# Designing a nanobody against a four helix bundle protein

The target is a four helix bundle protein from Bacillaceae.

Target sequence: MVYKKEYVGDFRELKVYQKALTFQRSIYEVVKKFPDFERYNMVDQLHRAVSSIPANIAEGNGNYYFKQEFDRLNTALGSLAEIRSFFDMAFSEGYLTFREYENLEKDAKEILRLLIGMMRRIEQITG

Starting nanobody, numbered sequentially along the chain: QVQLQESGGGLVQAGGSLRLSCAASGNILSNYAAGWYRQAPGKEREFVAAILKSGITRYADSVKGRFTISRDNAKNTVYLQMNSLKPEDTAVYYCASAGSDYWGQGTQVTVSS

Every structure and every verdict on binding here comes from prediction, not measurement.

## The CDR1 and CDR3 loops

Problem 1. Binder Ala34 in CDR1 grazes target Phe98, and Gly99 in CDR3 makes no lasting contact. How does Ala34Val/Gly99Ala compare with the start?

Solution. It is a predicted gain and becomes the incumbent. Neither residue adds a contact, and packing is lost between binder Tyr32 and target Lys109, and between binder Ala98 and target Glu102. The contacts do not explain the gain; the substitutions may steady the loops.

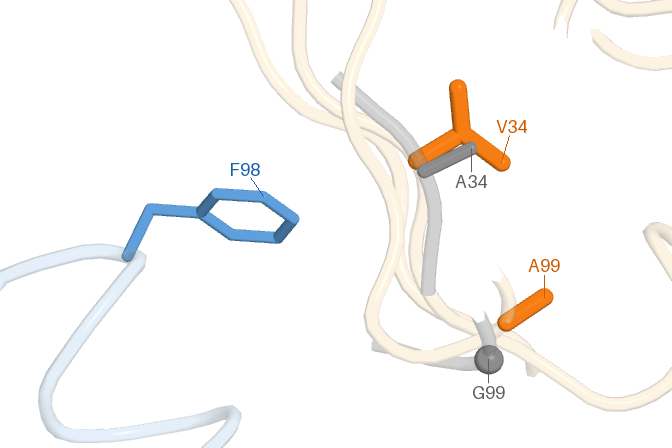
Ala34Val/Gly99Ala near target Phe98, with old side chains gray, new ones orange and target residues blue. In every panel, a dashed line is a polar contact in that particular model; a bond that most other predictions lack is treated as absent in the text.

Problem 2. Binder Asn31 and Ala98 make backbone hydrogen bonds to target Lys109 and Glu102, respectively. What does Asn31Ile/Ala98Gly do?

Solution. The prediction is essentially unchanged, so the incumbent stays. Ile31 loses its bond, while Gly98 keeps its own. Binder Ala99 gains packing and a backbone bond with target Glu102, and binder Asp101 forms a salt bridge with target Lys106. A CDR3 benefit may offset a CDR1 cost.

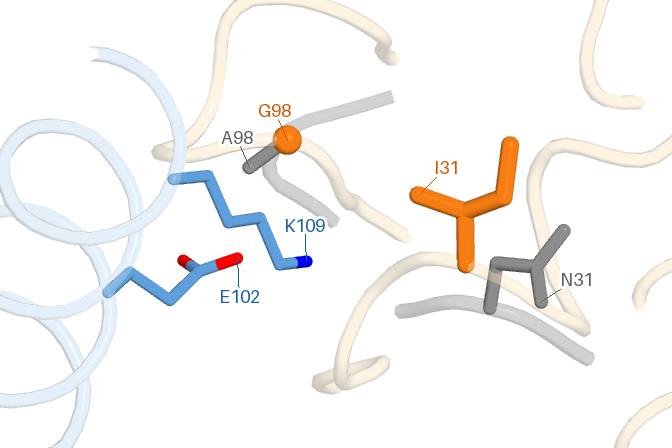
Asn31Ile/Ala98Gly with target Glu102 and Lys109.

Problem 3. Binder Asn31 bonds to target Lys109, while Ser100 in CDR3 has no regular partner. How does Asn31Ile/Ser100Asp fare?

Solution. The calculation disfavors it. Neither new residue engages the target, so the lost bond at position 31 plausibly goes uncompensated.

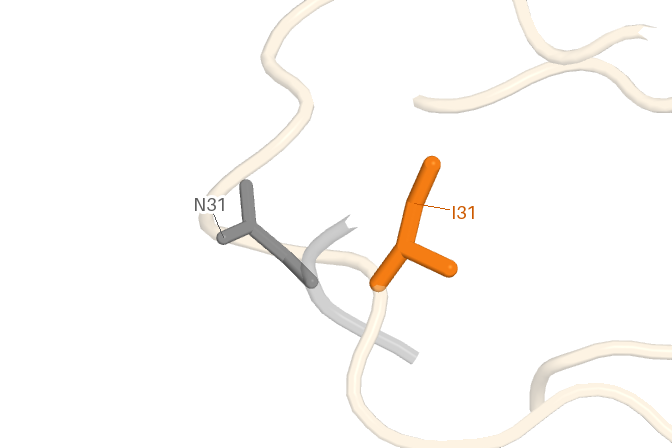
Asn31Ile, with no target residue near enough to draw.

Problem 4. Binder Asn31 and Ala98 bond to target Lys109 and Glu102, and Val34 brushes target Phe98. What follows from Asn31Ser/Val34Ala/Ala98Ile?

Solution. The result is a large predicted loss. Both backbone bonds survive, Ala34 still brushes the ring, and Ile98 adds packing against target Glu102, so the contacts offer little explanation. A branched side chain at 98 may strain CDR3, or giving up Val34 may matter.

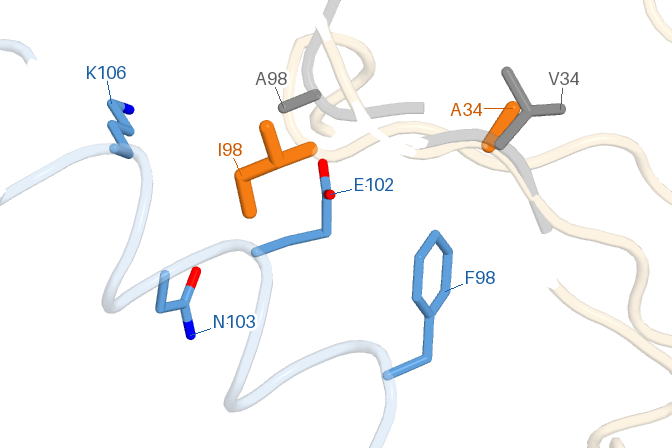
Val34Ala/Ala98Ile with target Phe98, Glu102, Asn103 and Lys106.

## Around target Phe91 and Phe98

Problem 5. Ala33 in CDR1 rests against target Phe98 and Tyr101. Arg58 in CDR2 hydrogen-bonds to the target backbone at Phe91 and Leu96 and lies against Phe91 and Gly94. How does Ala33Leu/Arg58Gln compare?

Solution. It is computed to be strongly unfavorable. Leu33 additionally reaches target Glu102, as does binder Ala99. Gln58 keeps the backbone bonds but leaves target Gly94. Binder Ala50 loses target Phe91, and binder Ser54 loses its bond to target Asp88, suggesting that the bulkier leucine or shorter glutamine shifts CDR2.

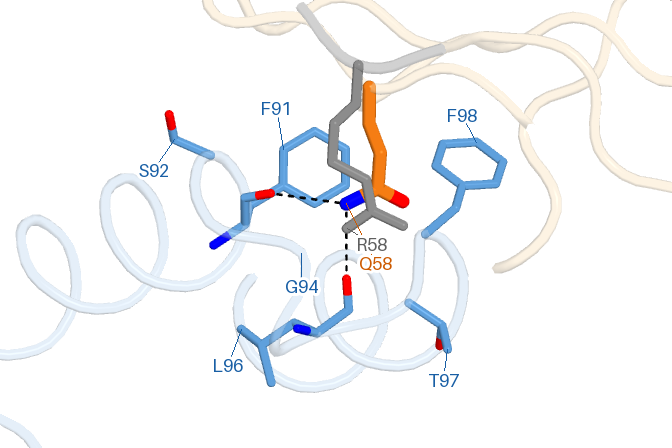
Arg58Gln with target Phe91, Gly94, Leu96 and Phe98.

Problem 6. Binder Ala33 meets target Phe98 and Tyr101, and Ser97 in CDR3 just reaches target Glu102. What happens with Ala33Thr/Ser97Pro?

Solution. The calculation heavily disfavors it and yields no reliable binding geometry. Threonine may crowd the aromatic rings, or proline may distort the base of CDR3.

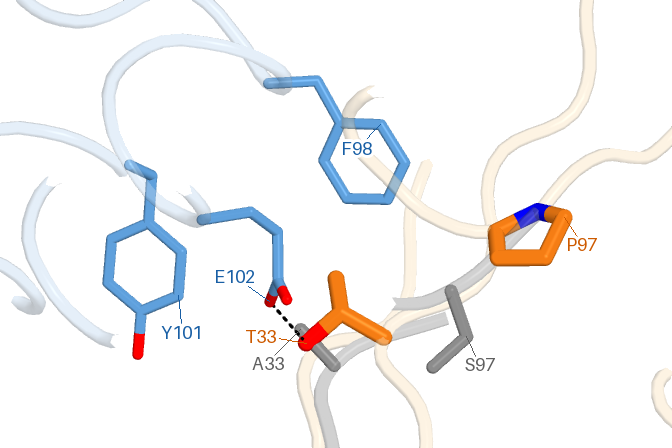
Ala33Thr/Ser97Pro with target Phe98, Tyr101 and Glu102.

Problem 7. Binder Ala33 sits against the target's rings, Arg58 bonds to its backbone, and Ser97 skims its Glu102. What about Ala33Lys/Arg58Trp/Ser97Met?

Solution. The predicted loss is large, and the nanobody cannot be placed with confidence. Long side chains may not fit where small ones sat, and tryptophan lacks arginine's flexible reach for hydrogen bonding.

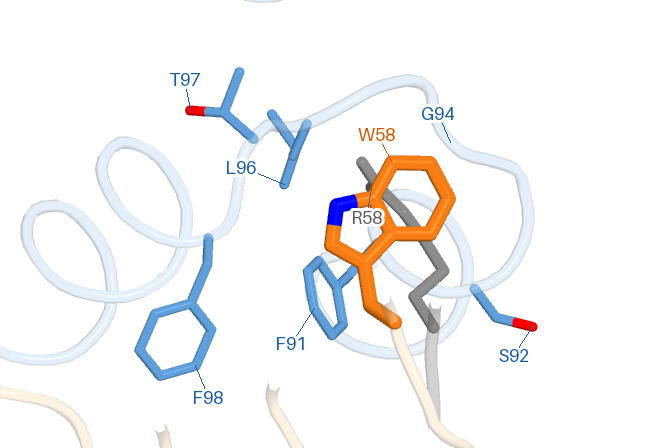
Arg58Trp with target Phe91, Gly94, Leu96 and Phe98.

Problem 8. Val34 and Gly35 in CDR1 make only glancing contact with target Phe98. How does Val34Trp/Gly35Phe fare?

Solution. This variant is strongly disfavored by the calculation, and its placement is uncertain. Position 34 usually points into the nanobody core, so tryptophan may disturb the fold, while Phe35 may take space that target Phe98 needs.

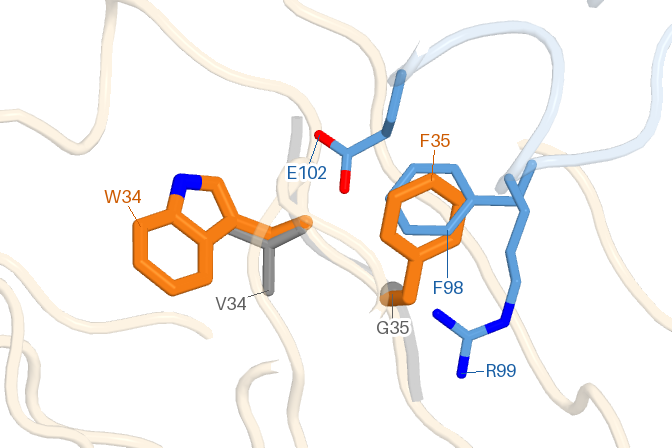
Val34Trp/Gly35Phe overlaid on the earlier design's pose, with target Phe98, Arg99 and Glu102.

## The aromatic patch and its charged rim

Problem 9. Lys53 in CDR2 and Ser100 in CDR3 have no persistent contacts, and binder Ala98 makes a backbone bond to target Glu102. What does Lys53Leu/Ala98Gly/Ser100Asp do?

Solution. The calculation favors it, making it the new incumbent. Leu53 has no steady partner, Gly98 retains the bond, and Asp100 forms a salt bridge with target Arg99. Binder Ala99 gains packing and a backbone bond with target Glu102, and binder Asp101 pairs with target Lys106.

These neighboring contacts also appear in variant 2, which shares Gly98, so glycine probably lets CDR3 settle against the helix. That could explain why Asp100 finds a partner here but not in variant 3, although no substitution is tested alone.

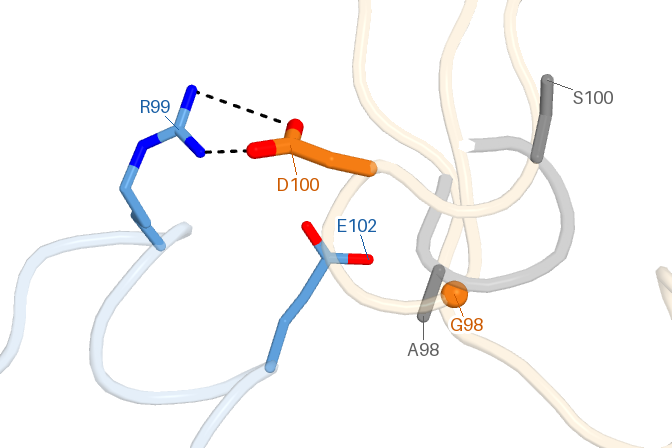
Ala98Gly/Ser100Asp with target Arg99 and Glu102.

Problem 10. Binder Gly35 and Ser97 lightly touch target Phe98 and Glu102, respectively, and Arg58 bonds to the target backbone. How does Gly35Val/Arg58Tyr/Ser97Asp compare?

Solution. A large predicted loss results, with no trustworthy pose. Possible causes include crowding at 35, the removal of arginine's bonds, and repulsion between Asp97 and target Glu102.

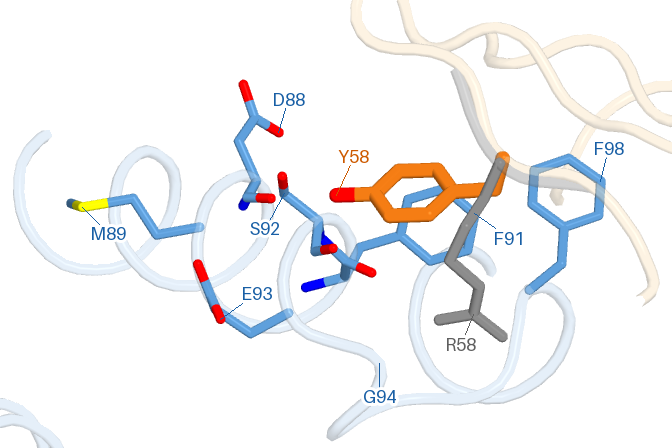
Arg58Tyr overlaid on the earlier design's pose, with target Phe91, Ser92, Gly94 and Phe98.

Problem 11. In the incumbent, binder Tyr32 grazes target Lys109 and Ala33 leans on target Phe98. What follows from Tyr32Leu/Ala33Glu?

Solution. It is computed to be unfavorable. Glu33 touches target Phe98 and Tyr101, and binder Leu52 also reaches Phe98, but Leu32 has no partner and binder Asn31 loses its bond to target Lys109. That loss, or burying a charge against aromatic rings, may outweigh the added packing.

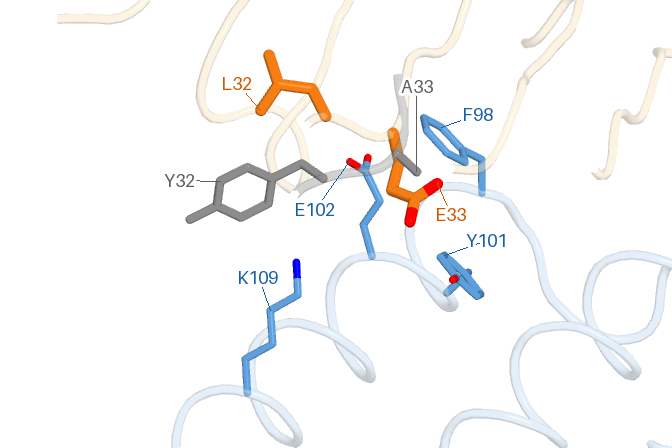
Tyr32Leu/Ala33Glu with target Phe98, Tyr101, Glu102 and Lys109.

Problem 12. Leu52 in CDR2 nestles among target Asp88, Phe91 and Tyr101. Binder Ala33 contacts target Phe98, and Ser97 brushes target Glu102. What happens with Ala33Val/Leu52Val/Ser97His?

Solution. The calculation strongly disfavors it, leaving no dependable contacts to interpret. Added bulk at 33 and 97 may hold the target away, while Val52 may fall short of the rings.

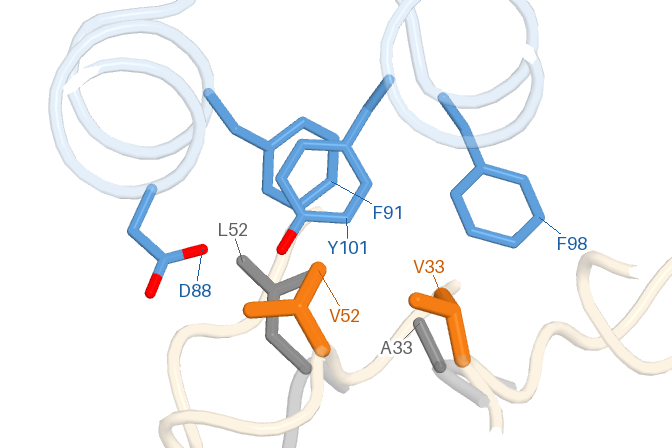
Ala33Val/Leu52Val with target Asp88, Phe91, Phe98 and Tyr101.

## The CDR2 side of the interface

Problem 13. Binder Leu52 touches target Asp88, Phe91 and Tyr101, and Arg58 bonds to the backbone of target Phe91 and Leu96. How does Leu52Ile/Arg58Leu fare?

Solution. It is a predicted loss. Ile52 keeps the same partners, but Leu58 retains only packing against target Phe91, and binder Asp100 ends up near the like-charged target Glu102. Leucine's side chain cannot donate hydrogen bonds, which likely accounts for part of the cost.

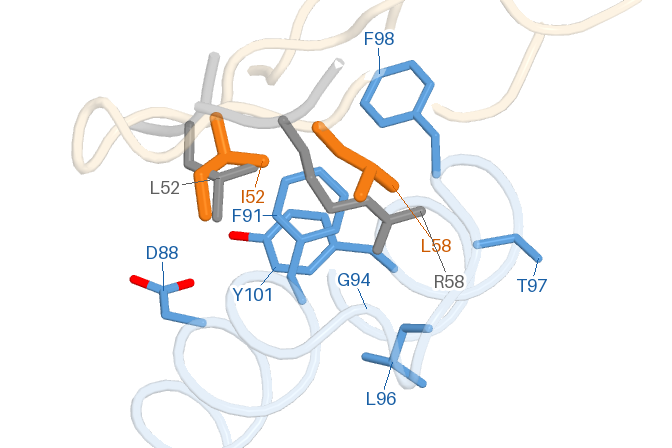
Leu52Ile/Arg58Leu with target Asp88, Phe91, Gly94, Leu96 and Tyr101.

Problem 14. Binder Ala50 fits against target Phe91 and Phe98, Arg58 bonds to the target backbone, and Asp100 pairs with target Arg99. What does Ala50Lys/Arg58Lys/Asp100Asn do?

Solution. It is computed to be highly unfavorable, and no convincing complex emerges. Lys50 probably forces a long, charged group into a tight hydrophobic spot. Lys58 also offers fewer hydrogen-bond donors than arginine, and neutral Asn100 cannot form a salt bridge.

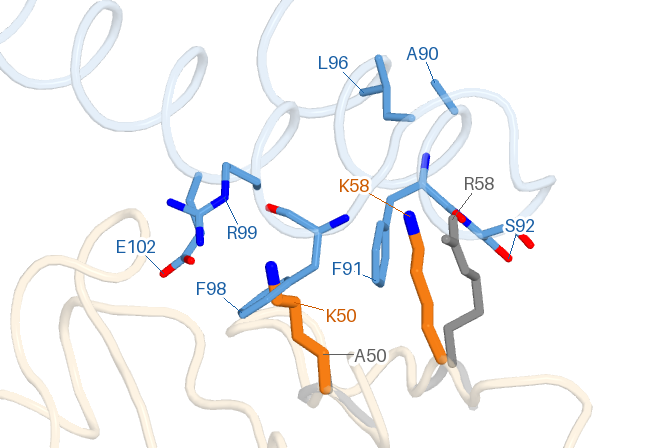
Ala50Lys/Arg58Lys overlaid on the earlier design's pose, with target Phe91, Leu96 and Phe98.

Problem 15. Binder Leu52 lies against target Asp88, Phe91 and Tyr101, and Ser54 hydrogen-bonds to that same Asp88. How does Leu52Ile/Ser54Met compare?

Solution. The prediction shows a large loss. Ile52 keeps its partners, Met54 touches target Asp88 without bonding, and binder Arg58 slips off target Gly94. Replacing a hydroxyl with a nonpolar group beside a carboxylate is a likely cost, though Ile52 appears in two disfavored variants and may contribute.

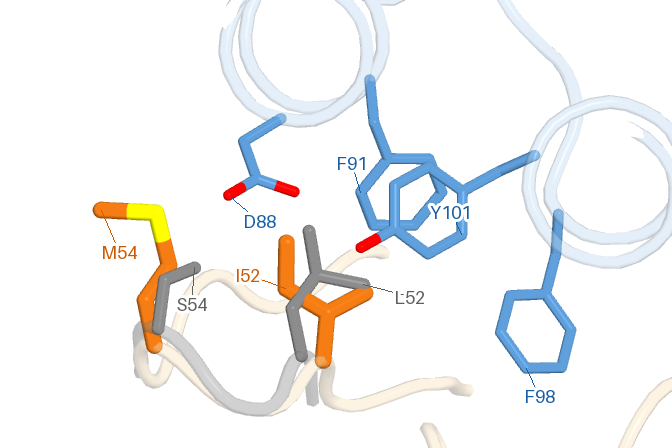
Leu52Ile/Ser54Met with target Asp88, Phe91, Phe98 and Tyr101.

Problem 16. Binder Asn31 makes a backbone bond to target Lys109, and Ile56 in CDR2 rests on target Asp88 and Ser92. What about Asn31Asp/Ile56Met?

Solution. The variant is disfavored by the calculation. Asp31 preserves the bond, while Met56 keeps target Asp88 but loses Ser92. Branched isoleucine may cover this surface better than flexible methionine, though an effect of Asp31 cannot be excluded.

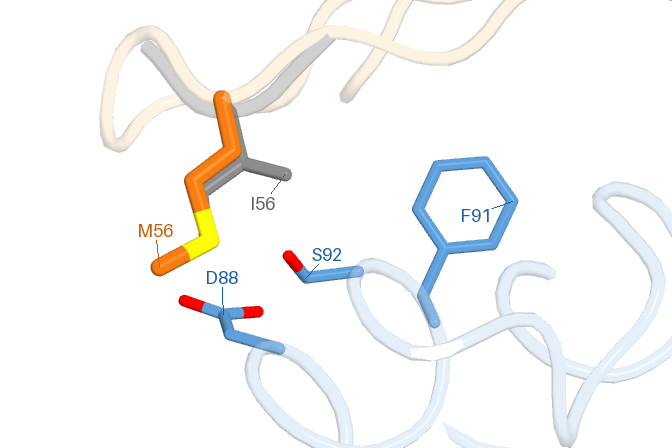
Ile56Met with target Asp88, Phe91 and Ser92.

## The whole interface

The best design is variant 9, which carries Ala34Val/Lys53Leu/Ala98Gly/Gly99Ala/Ser100Asp. It is a large predicted gain over the start, with a confidently modelled interface.

Final sequence: QVQLQESGGGLVQAGGSLRLSCAASGNILSNYAVGWYRQAPGKEREFVAAILLSGITRYADSVKGRFTISRDNAKNTVYLQMNSLKPEDTAVYYCASGADDYWGQGTQVTVSS

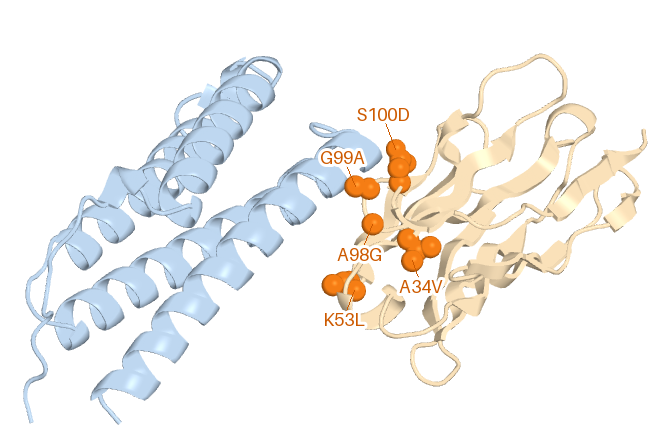
The final complex, with the target pale blue, the binder pale orange and side chains that differ from the start as orange spheres.

The predictions favor a close hydrophobic fit around target Phe91, Phe98 and Tyr101, supplied by the binder's small Ala33 and Ala50, its framework aromatics Tyr37 and Phe47, and Leu52. Beside this patch, they favor a hydroxyl at binder position 54 for target Asp88, isoleucine at 56, and arginine at 58 for the target backbone.

Along the charged rim, they favor binder Gly98 and Ala99 making backbone bonds to target Glu102, with binder Asp100 and Asp101 pairing with target Arg99 and Lys106. Binder Asn31 keeps its backbone bond to target Lys109.

Because the substitutions come in groups, individual penalties remain inferences. The predictions nonetheless argue against enlarging binder positions 33, 35, 50 or 97, placing charge against the aromatic patch, and trading the hydrogen-bond donors at 54 and 58 for nonpolar side chains.